Sequence changes in a minibinder against RNA 2',3'-cyclic phosphodiesterase

The target is RNA 2',3'-cyclic phosphodiesterase from the bacterial candidate phyla.

Target sequence: MRTFLAVEIPGHIRKKINNFIEEEKSKELPIKWVKFENLHITLKFLAEIDENKKEEIIPVIKELCKKYVRFNMNFVGLGCFPDSRNPRVLWIGVAQGNEILCNIARELEENLVQFGFKKEKRFHAHLTIGRIKKFCKVDDILAKNIDTEIFSVDSIVLFKSKLKPEGPIYQELEKFTLSSSATS

Starting binder, 70 residues: NSSDEFSELNGEQREQFLEFFVEEISEYIEKGFSKSEIKDALREDYDVLANDEEFLEIVDEAFEEYEKRQ

Modelled complex:
């Protein structure tokens, strides 16, 4: 099963992002926009795993998540990969919570390498909003302002990805709760 | 080398291109294009990327994934 670890985005935050996407669709650029239900932050892509591998990694991820207290996040700013001269992916950046996300991603890499998962060189916290099908200039999009209110990150999710001609379908396999603060 | 920034996709970036290619392959097949013609079209569309070999590898994987759904 194709799997990845991610942070879910609350519906009201996804709605604000989707409203931006719907506005940009009117420009009829050759961009495949991410569906509302598929908006997420990927922490680590695990690729094909079997049931035994899934059972082996779950306790390790669960213990890792106990080290982190739930935290606040918001999205600010637009970017692209690899760069604006030949853009292929449009994304929204993470402002608050970026350092915590990077630390979690680094620890996932370090703790999962023992199971044969490839260690990624860098983590860049981002929310993918669109994929560019053929070359087009996105400078006008990148110059726009978008930000979101602050929301709480309470868990990490293990997803299964089903690759479909009409787009991917994500199914939750496991949810890992972060530690709660005893105050407010 | 500056082209290596494009050719050294992380796992998430690679998965995003795989997802996209499965969709593109499906569209081309419905239009009656052969596998060879689709590979040529995708390679031409992505020729501005620095690592042609890595994209072809992802395209081949996308065909395998598409064929599993038949």
């Amino acid at each position: 099963m194709r799997t990845f670890l991610a942070v879910e985005i609350p519906g009201h935050i996804r709605k604000k992002i989707n409203n931006f996407i719907e506005e940009e669709k009117s420009k009829e650029l050759p961009i495949k926009w991410v569906k509302f239900e598929n908006l997420h932050i990927t922490l680590k892509f695990l690729a094909e795993i079997d049931e035994n591998k899934k059972e082996e990694i779950i306790p390790v991820i669960k213990e890792l998540c106990k080290k982190y207290v739930r935290f606040n996040m918001n999205f600010v700013g637009l970017g692209c990969f690899p760069d604006s001269r030949n853009p292929r992916v449009l994304w929204i950046g993470v402002a608050q919570g970026n350092e915590i996300l990077c630390n979690i991603a680094r620890e996932l890499e370090e703790n999962l390498v023992q199971f044969g998962f490839k260690k990624e060189k860098r983590f860049h916290a981002h929310l993918t909003i669109g994929r560019i099908k053929k070359f087009c200039k996105v400078d006008d999009i990148l110059a726009k302002n978008i930000d979101t209110e602050i929301f709480s990150v309470d868990s990490i999710v293990l997803f299964k990805s089903k690759l479909k001609p009409e787009g991917p379908i994500y199914q939750e396999l496991e949810k890992f709760t972060l530690s709660s603060s005893a105050t407010s | 080398n500056s082209s290596d920034e494009f050719s050294e996709l992380n796992g998430e970036q690679r998965e995003q291109f795989l997802e996209f290619f499965v969709e593109e392959i499906s569209e081309y097949i419905e239009k009656g294009f052969s596998k060879s013609e689709i590979k040529d079209a995708l390679r031409e569309d992505y020729d501005v990327l620095a690592n042609d070999e890595e994209f072809l590898e992802i395209v081949d994987e996308a065909f395998e994934e598409y064929e599993k759904r038949q």

All structures and binding effects described here are computed predictions, and none is a laboratory measurement.

1. The Q16L/V22E/S26Y/Y46Q mutant's affinity probably sinks below that of the starting design, the initial running best. In that design, binder helix 1 places Q16 against target T128 and R131, with a hydrogen bond to T128, and S26 against target P165, while V22 and Y46 only graze the target. Leucine cannot form the Q16 side-chain bond, but the mutant has no reliable pose, so the cause remains open.

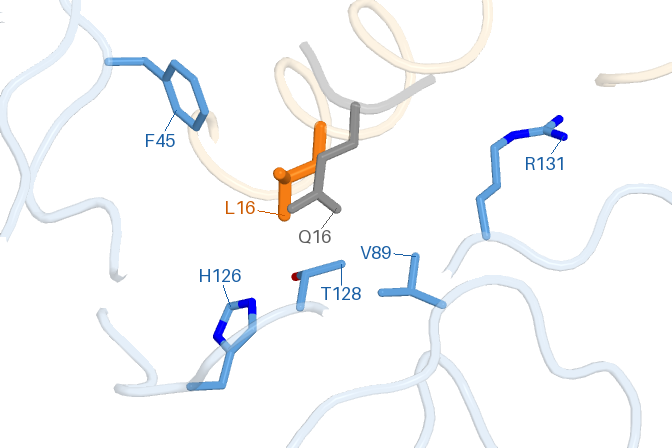
Q16L near target T128 and R131, with the old side chain in gray, the new one in orange and target residues in blue. Each close-up shows one of several predicted models, with close polar atoms joined by dashes; the text goes by what most predictions agree on, which may be fewer bonds.

2. The binder bearing Q16F/F20L/E23D/D45H is predicted to underperform the running best. Before the changes, Q16 bonds to target T128, F20 rests on target K32 and R131, and E23 forms a salt bridge with K32. D45 has no stable contact. The mutant's placement is uncertain, and its changes cannot be separated.

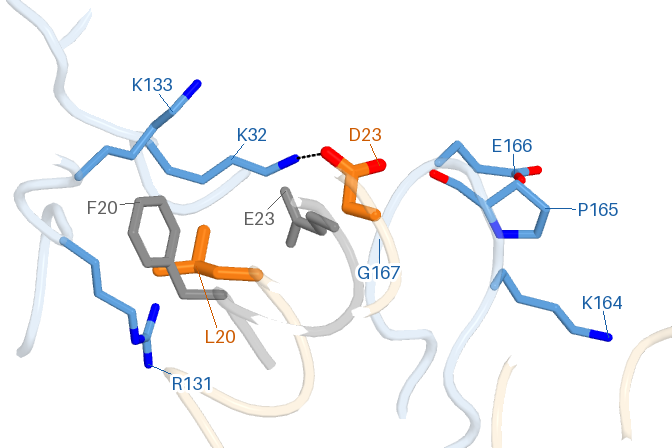
E23D and F20L near target K32, R131 and E166.

3. For mutant S2N/F17M, the predicted classification is affinity-neutral. Neither loop position 2 nor helix 1 position 17 touches the target consistently, before or after, which fits the lack of effect. The running best is unchanged.

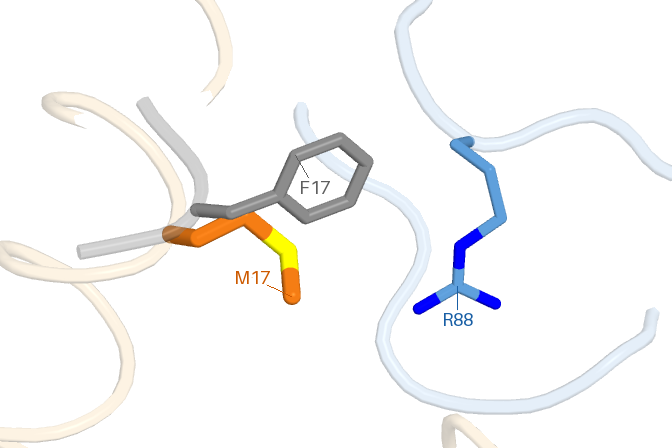
F17M beside target R88.

4. Given F17M/F20L, the model expects improved binding. M17 still has no lasting contact. F20 lies against target K32 and R131, whereas L20 lies against K32 and K133, where a smaller, branched side chain may fit the lysines' hydrocarbon stems better. Because F17M was part of the neutral mutant 3, F20L is the likelier source of the gain. Both changes are carried forward.

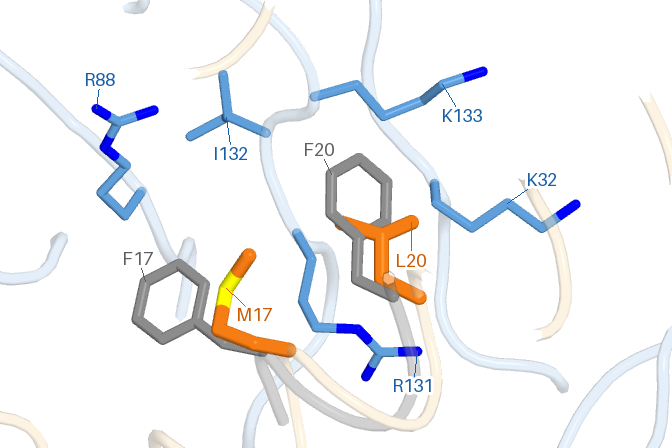
F20L and F17M with target K32, R88, R131 and K133.

5. Mutant E23D is annotated as affinity-lowering in the prediction. In helix 1, E23 pairs with target K32 and rests against target E166 and G167. Aspartate keeps the charge but is one carbon shorter and less favorable in a helix, and either difference may matter. No dependable pose is available to distinguish them. This change alone could account for the result of mutant 2.

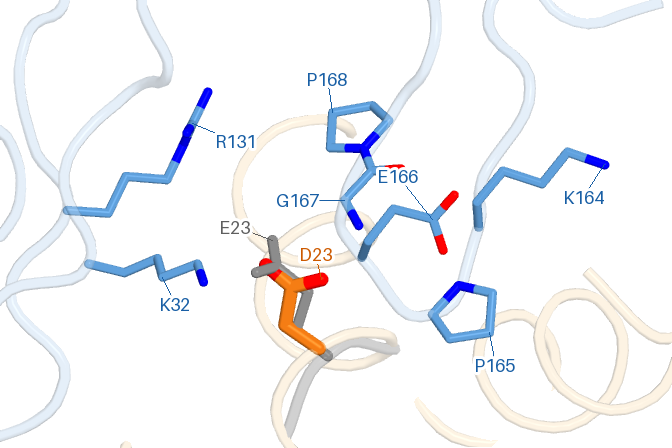
E23D among target K32, E166 and G167.

6. The E5F/E19I/E24N/L49F mutant's affinity is estimated to be far higher than that of the running best. Loop position 5, previously without a stable contact, now sets a phenylalanine against target F81, P82 and R88, a plausible nonpolar anchor. I19 gives up the glutamate's salt bridge to target R131 and hydrogen bond to target Y170, and instead lies against R131 and target P168. N24 loses the salt bridge to target K133, and F49 stays off the interface.

Elsewhere, binder Q13, Q16 and M17 gain packing on target F81, T128 and R88, respectively, while E23 loses its bridge to target K32. Nonpolar contact appears to outweigh the lost charge pairs, although no single change can be credited. All four are carried forward.

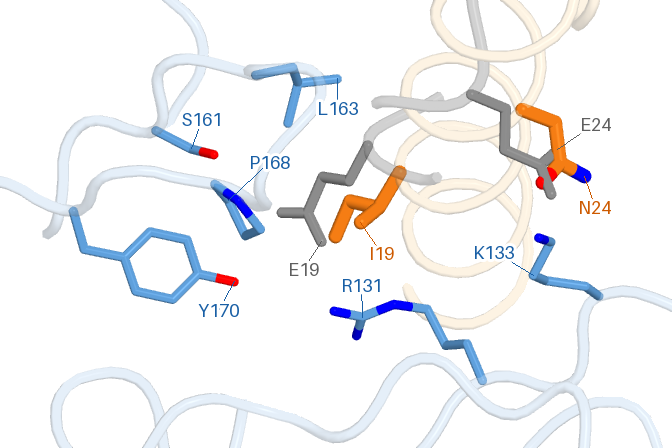
E19I and E24N with target R131, K133, P168 and Y170.

7. The S2N/L18Y mutant's affinity probably falls below that of the running best. Position 2 remains out of contact. In helix 1, L18 sits on target L163, and the larger tyrosine also reaches target R2. Binder helix 3 meanwhile loses the E61 salt bridge to R2 and the E65 contact with L163. Since S2N was part of a neutral mutant, crowding by the ring is the more plausible cause.

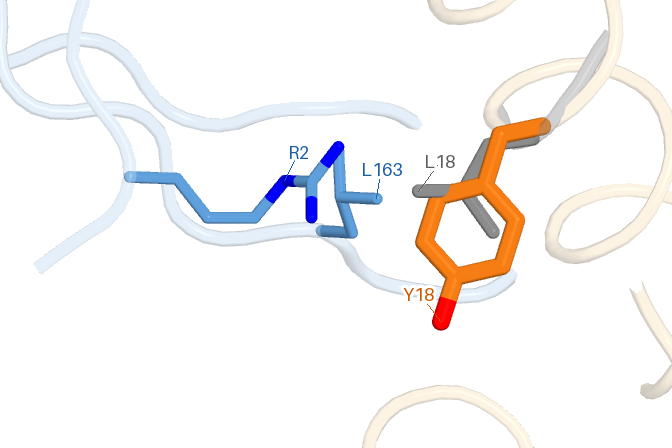
L18Y with target R2 and L163.

8. The binder bearing Q13N/I19V is expected to perform worse than the running best. Both changes shorten a helix 1 side chain by one carbon. Q13 lies against target F81, which N13 only brushes. V19 keeps the isoleucine's contacts with target R131 and P168 but offers less surface. Looser packing at either site could explain the decline.

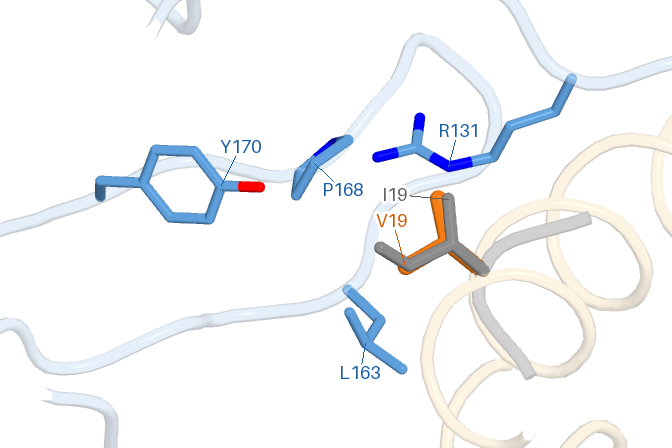
I19V near target R131 and P168.

9. Mutant M17Q/S26Y is classed by the model as affinity-reducing. Q17 replaces the methionine's packing against target R88 with a hydrogen bond, and Y26 meets target P165 as the serine did. Packing is lost between binder Q13 and target F81, Q16 and target T128, and Y46 and R88. The new bond seems not to compensate, though either change may be responsible.

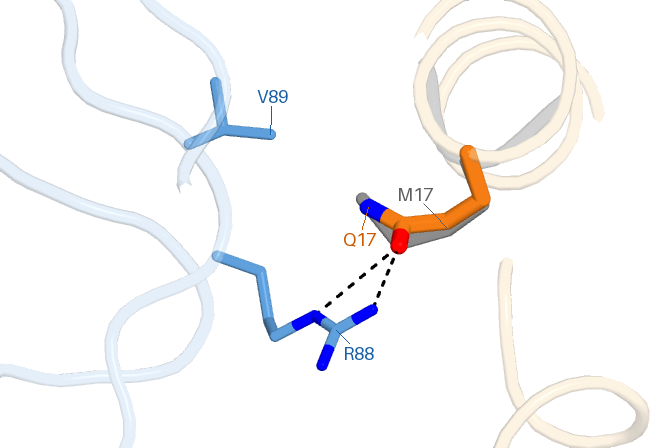
M17Q with target R88 and V89.

10. Given G11V/L18Q, the model expects greatly diminished binding. V11 keeps the glycine's backbone hydrogen bond to target E120 and adds contact with E120 and target F45. Q18 still meets target L163, but puts a polar amide against a nonpolar side chain, and binder E61 loses its salt bridge to target R2. That mismatch, or new bulk where helix 1 approaches the target closely, may underlie the drop.

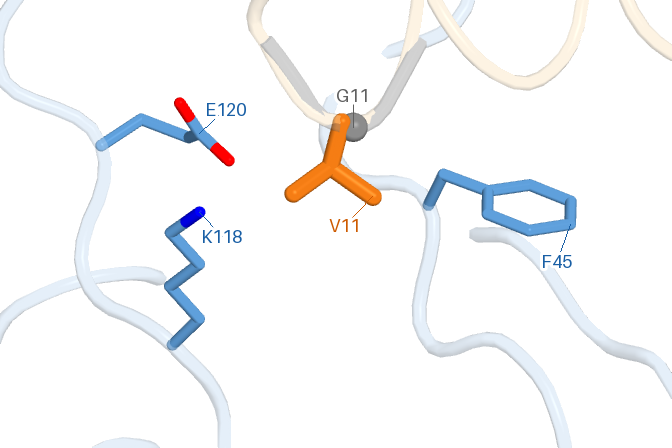
G11V near target F45 and E120.

11. Mutant Q16F/I19E/N24E/D45H is annotated as strongly affinity-lowering in the prediction. In the running best, Q16 hydrogen-bonds to target R131, I19 lies against R131 and target P168, N24 grazes target K133, and D45 in helix 2 has a backbone hydrogen bond with target R88. The mutant reverses two changes from mutant 6 and puts a ring in place of the Q16 amide. It cannot be placed reliably, so its contacts offer no explanation.

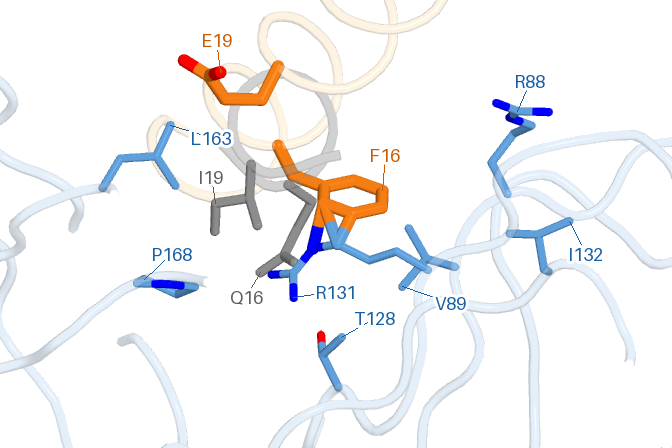
Q16F and I19E near target V89, T128, R131 and P168.

12. The I19E/L20F/D45E/A50S mutant's affinity is estimated to be far lower than that of the running best. The changes replace I19, on target R131 and P168, and L20, on target R131, I132 and K133, along with D45 beside target R88 and the noncontacting A50. Again no trustworthy pose emerges. Sharing I19E with mutant 11 suggests that position 19 favors a nonpolar residue, but both mutants also alter D45.

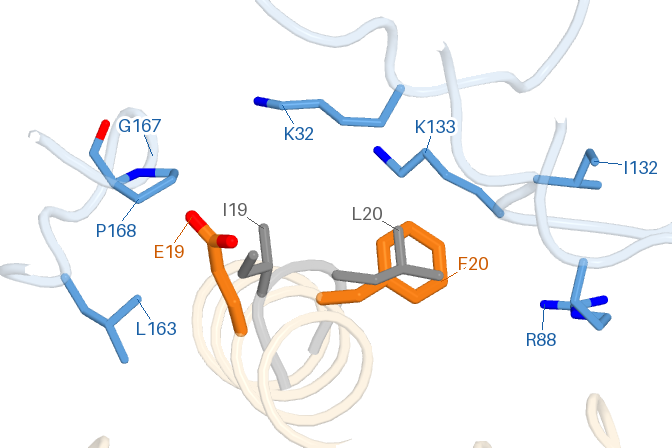
L20F and I19E near target I132, K133 and P168.

13. The F6N mutant's affinity probably drops below that of the running best. Neither residue at this loop position has a stable target contact, so the contacts do not explain the result. F6 might help to hold the loop that presents F5.

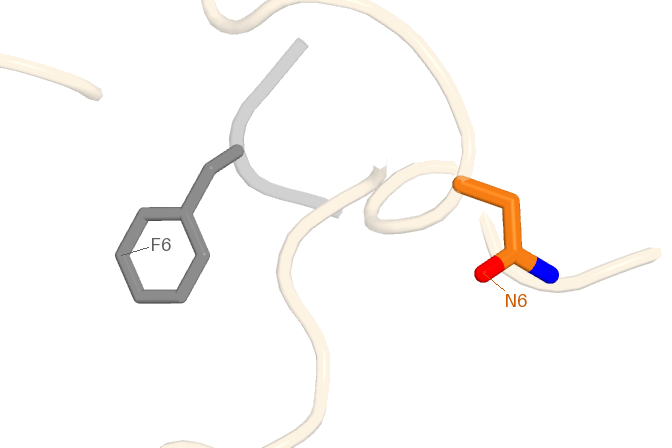
F6N, with the old binder laid onto the new pose and no target residue close enough to be drawn.

14. The binder bearing R69Q is predicted to outperform the running best. At the end of helix 3, R69 rests on target P165. Q69 keeps that contact and adds a hydrogen bond to target K164. A neutral amide can accept a bond from a lysine that arginine would tend to repel, which probably explains the gain. The change is carried forward.

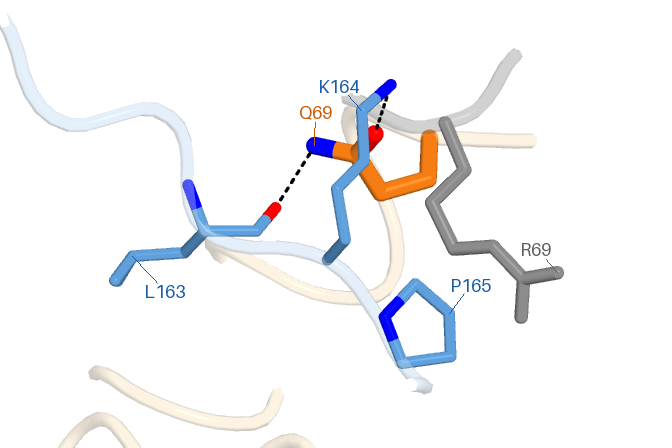
R69Q with target L163, K164 and P165.

15. For mutant E27D, the predicted classification is affinity-enhancing. In helix 1, E27 forms salt bridges with target K32 and K133, whereas D27 keeps only the one to K133, and binder L20 also leaves K32. In exchange, binder E23 pairs with target R131, N24 bonds to the K133 backbone, and D45 pairs with target R88. The shorter acid may let the binder settle closer to these basic residues. This mutant becomes the running best.

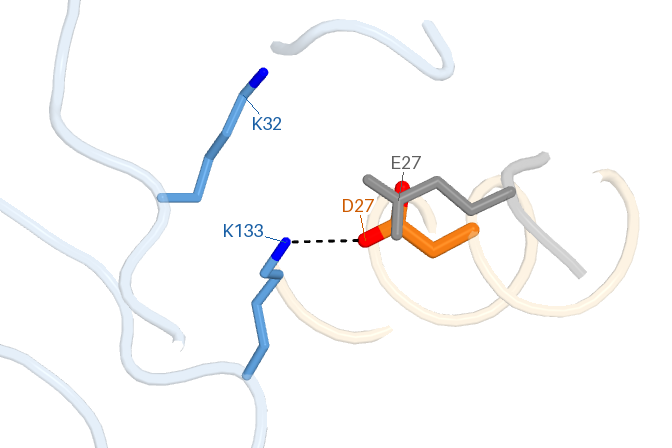
E27D with target K32 and K133.

16. Given E8M/L20E/E30L/Q69Y, the model expects much weaker binding. M8 gains contact with target K121, and L30 stays off the interface. E20 forms salt bridges with target R131 and K133 but loses the leucine's packing on target I132. Y69 lies against target K162 and K164, without the glutamine's hydrogen bonds to K164 and the target L163 backbone. Binder F5 also leaves target F81. The added charge pairs apparently do not repay these losses, though no change is isolated.

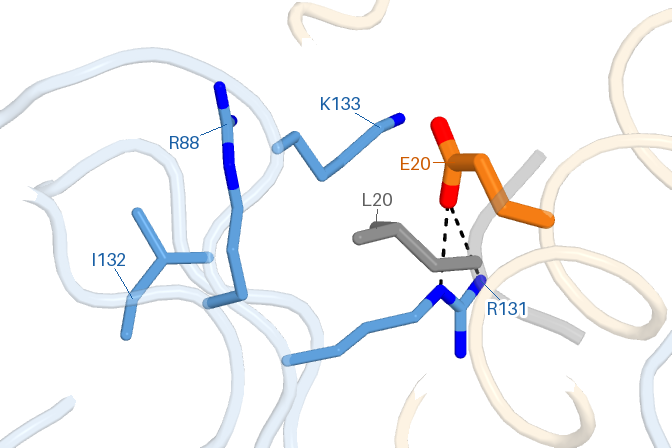
L20E with target R131, I132 and K133.

17. Mutant E15N/L18I/E23M/D27Y is annotated as affinity-lowering in the prediction. N15 reduces the salt bridge with target R2 to a hydrogen bond, and I18 only skims target L163. M23 still touches target K32 but cannot pair with target R131, while Y27 loses the bridge to target K133 and finds no other partner. Removing three acids from helix 1 probably suits this basic surface poorly, and looser packing at position 18 may contribute.

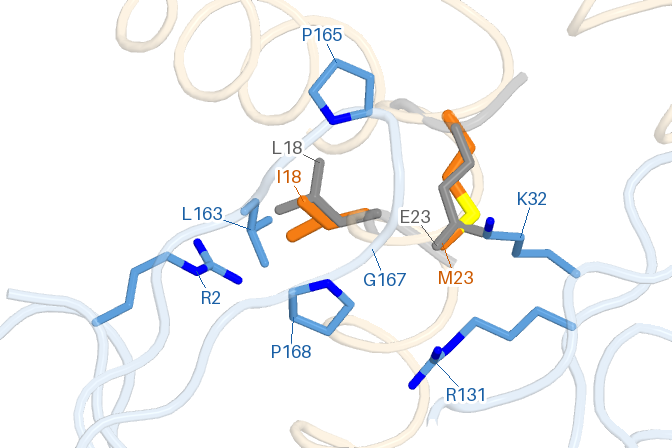
E23M and L18I near target R2, K32, R131 and L163.

18. The L9S/Q13T/Q16E/N24V mutant's affinity is estimated to be far lower than that of the running best. L9 in the loop and Q13 in helix 1 both rest on target F81, and their smaller replacements lose contact. E16 gains a salt bridge with target R131 and a hydrogen bond to target T128. V24 touches target K133 but lacks the asparagine's bond to its backbone. Binder F5 and M17 also leave target R88. Uncovering the F81 and R88 patch is a plausible cause, although the changes are not separated.

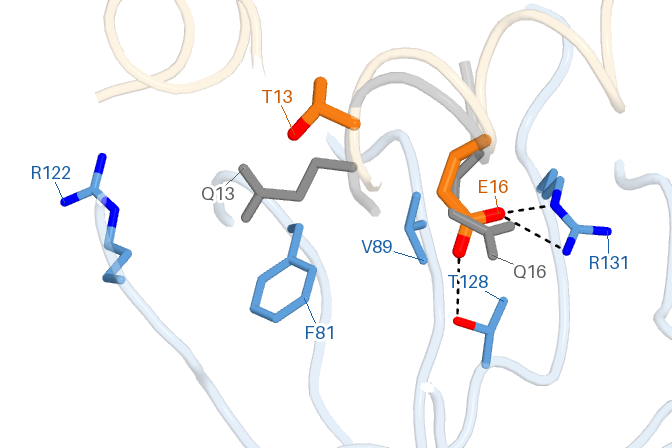
Q16E and Q13T near target F81, T128 and R131.

The best design overall is mutant 15, which carries E5F/F17M/E19I/F20L/E24N/E27D/L49F/R69Q relative to the start. It has a confidently modelled interface and is predicted to bind far better than the starting design.

Final binder: NSSDFFSELNGEQREQMLILFVENISDYIEKGFSKSEIKDALREDYDVFANDEEFLEIVDEAFEEYEKQQ

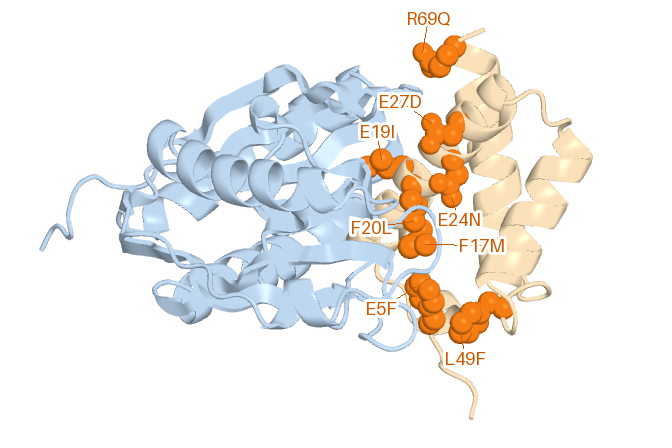
The final complex, with the target in pale blue, the binder in pale orange and the side chains that differ from the start as orange spheres.

Against this target, the predictions favor a binder whose helix 1 combines close nonpolar packing with well-placed acids. Binder F5, L9 and Q13 cover target F81, and F5, M17 and Y46 lie against target R88, so these positions appear to need side chains with enough reach and surface. Medium-sized aliphatic residues suit the center, with L18 on target L163, I19 on target R131, L163 and P168, and L20 on target R131, I132 and K133.

Binder acids meet the target's basic residues: E15 and E61 pair with R2, E23 with R131, D27 with K133, and D45 with R88. Length matters, since the predictions prefer glutamate to aspartate at position 23 and the reverse at 27. Neutral amides supply hydrogen bonds from binder Q16 to target R131, N24 to the target K133 backbone, and Q69 to target K164.

Single changes argue against aspartate at binder position 23, asparagine at 6, and a positive charge beside target K164. Combined changes argue, less firmly, against a larger residue at 11, aromatic or polar residues at 18, smaller residues facing target F81, and acids at 19 or 20. An added salt bridge or hydrogen bond does not by itself improve predicted binding, particularly when it comes at the expense of nonpolar packing.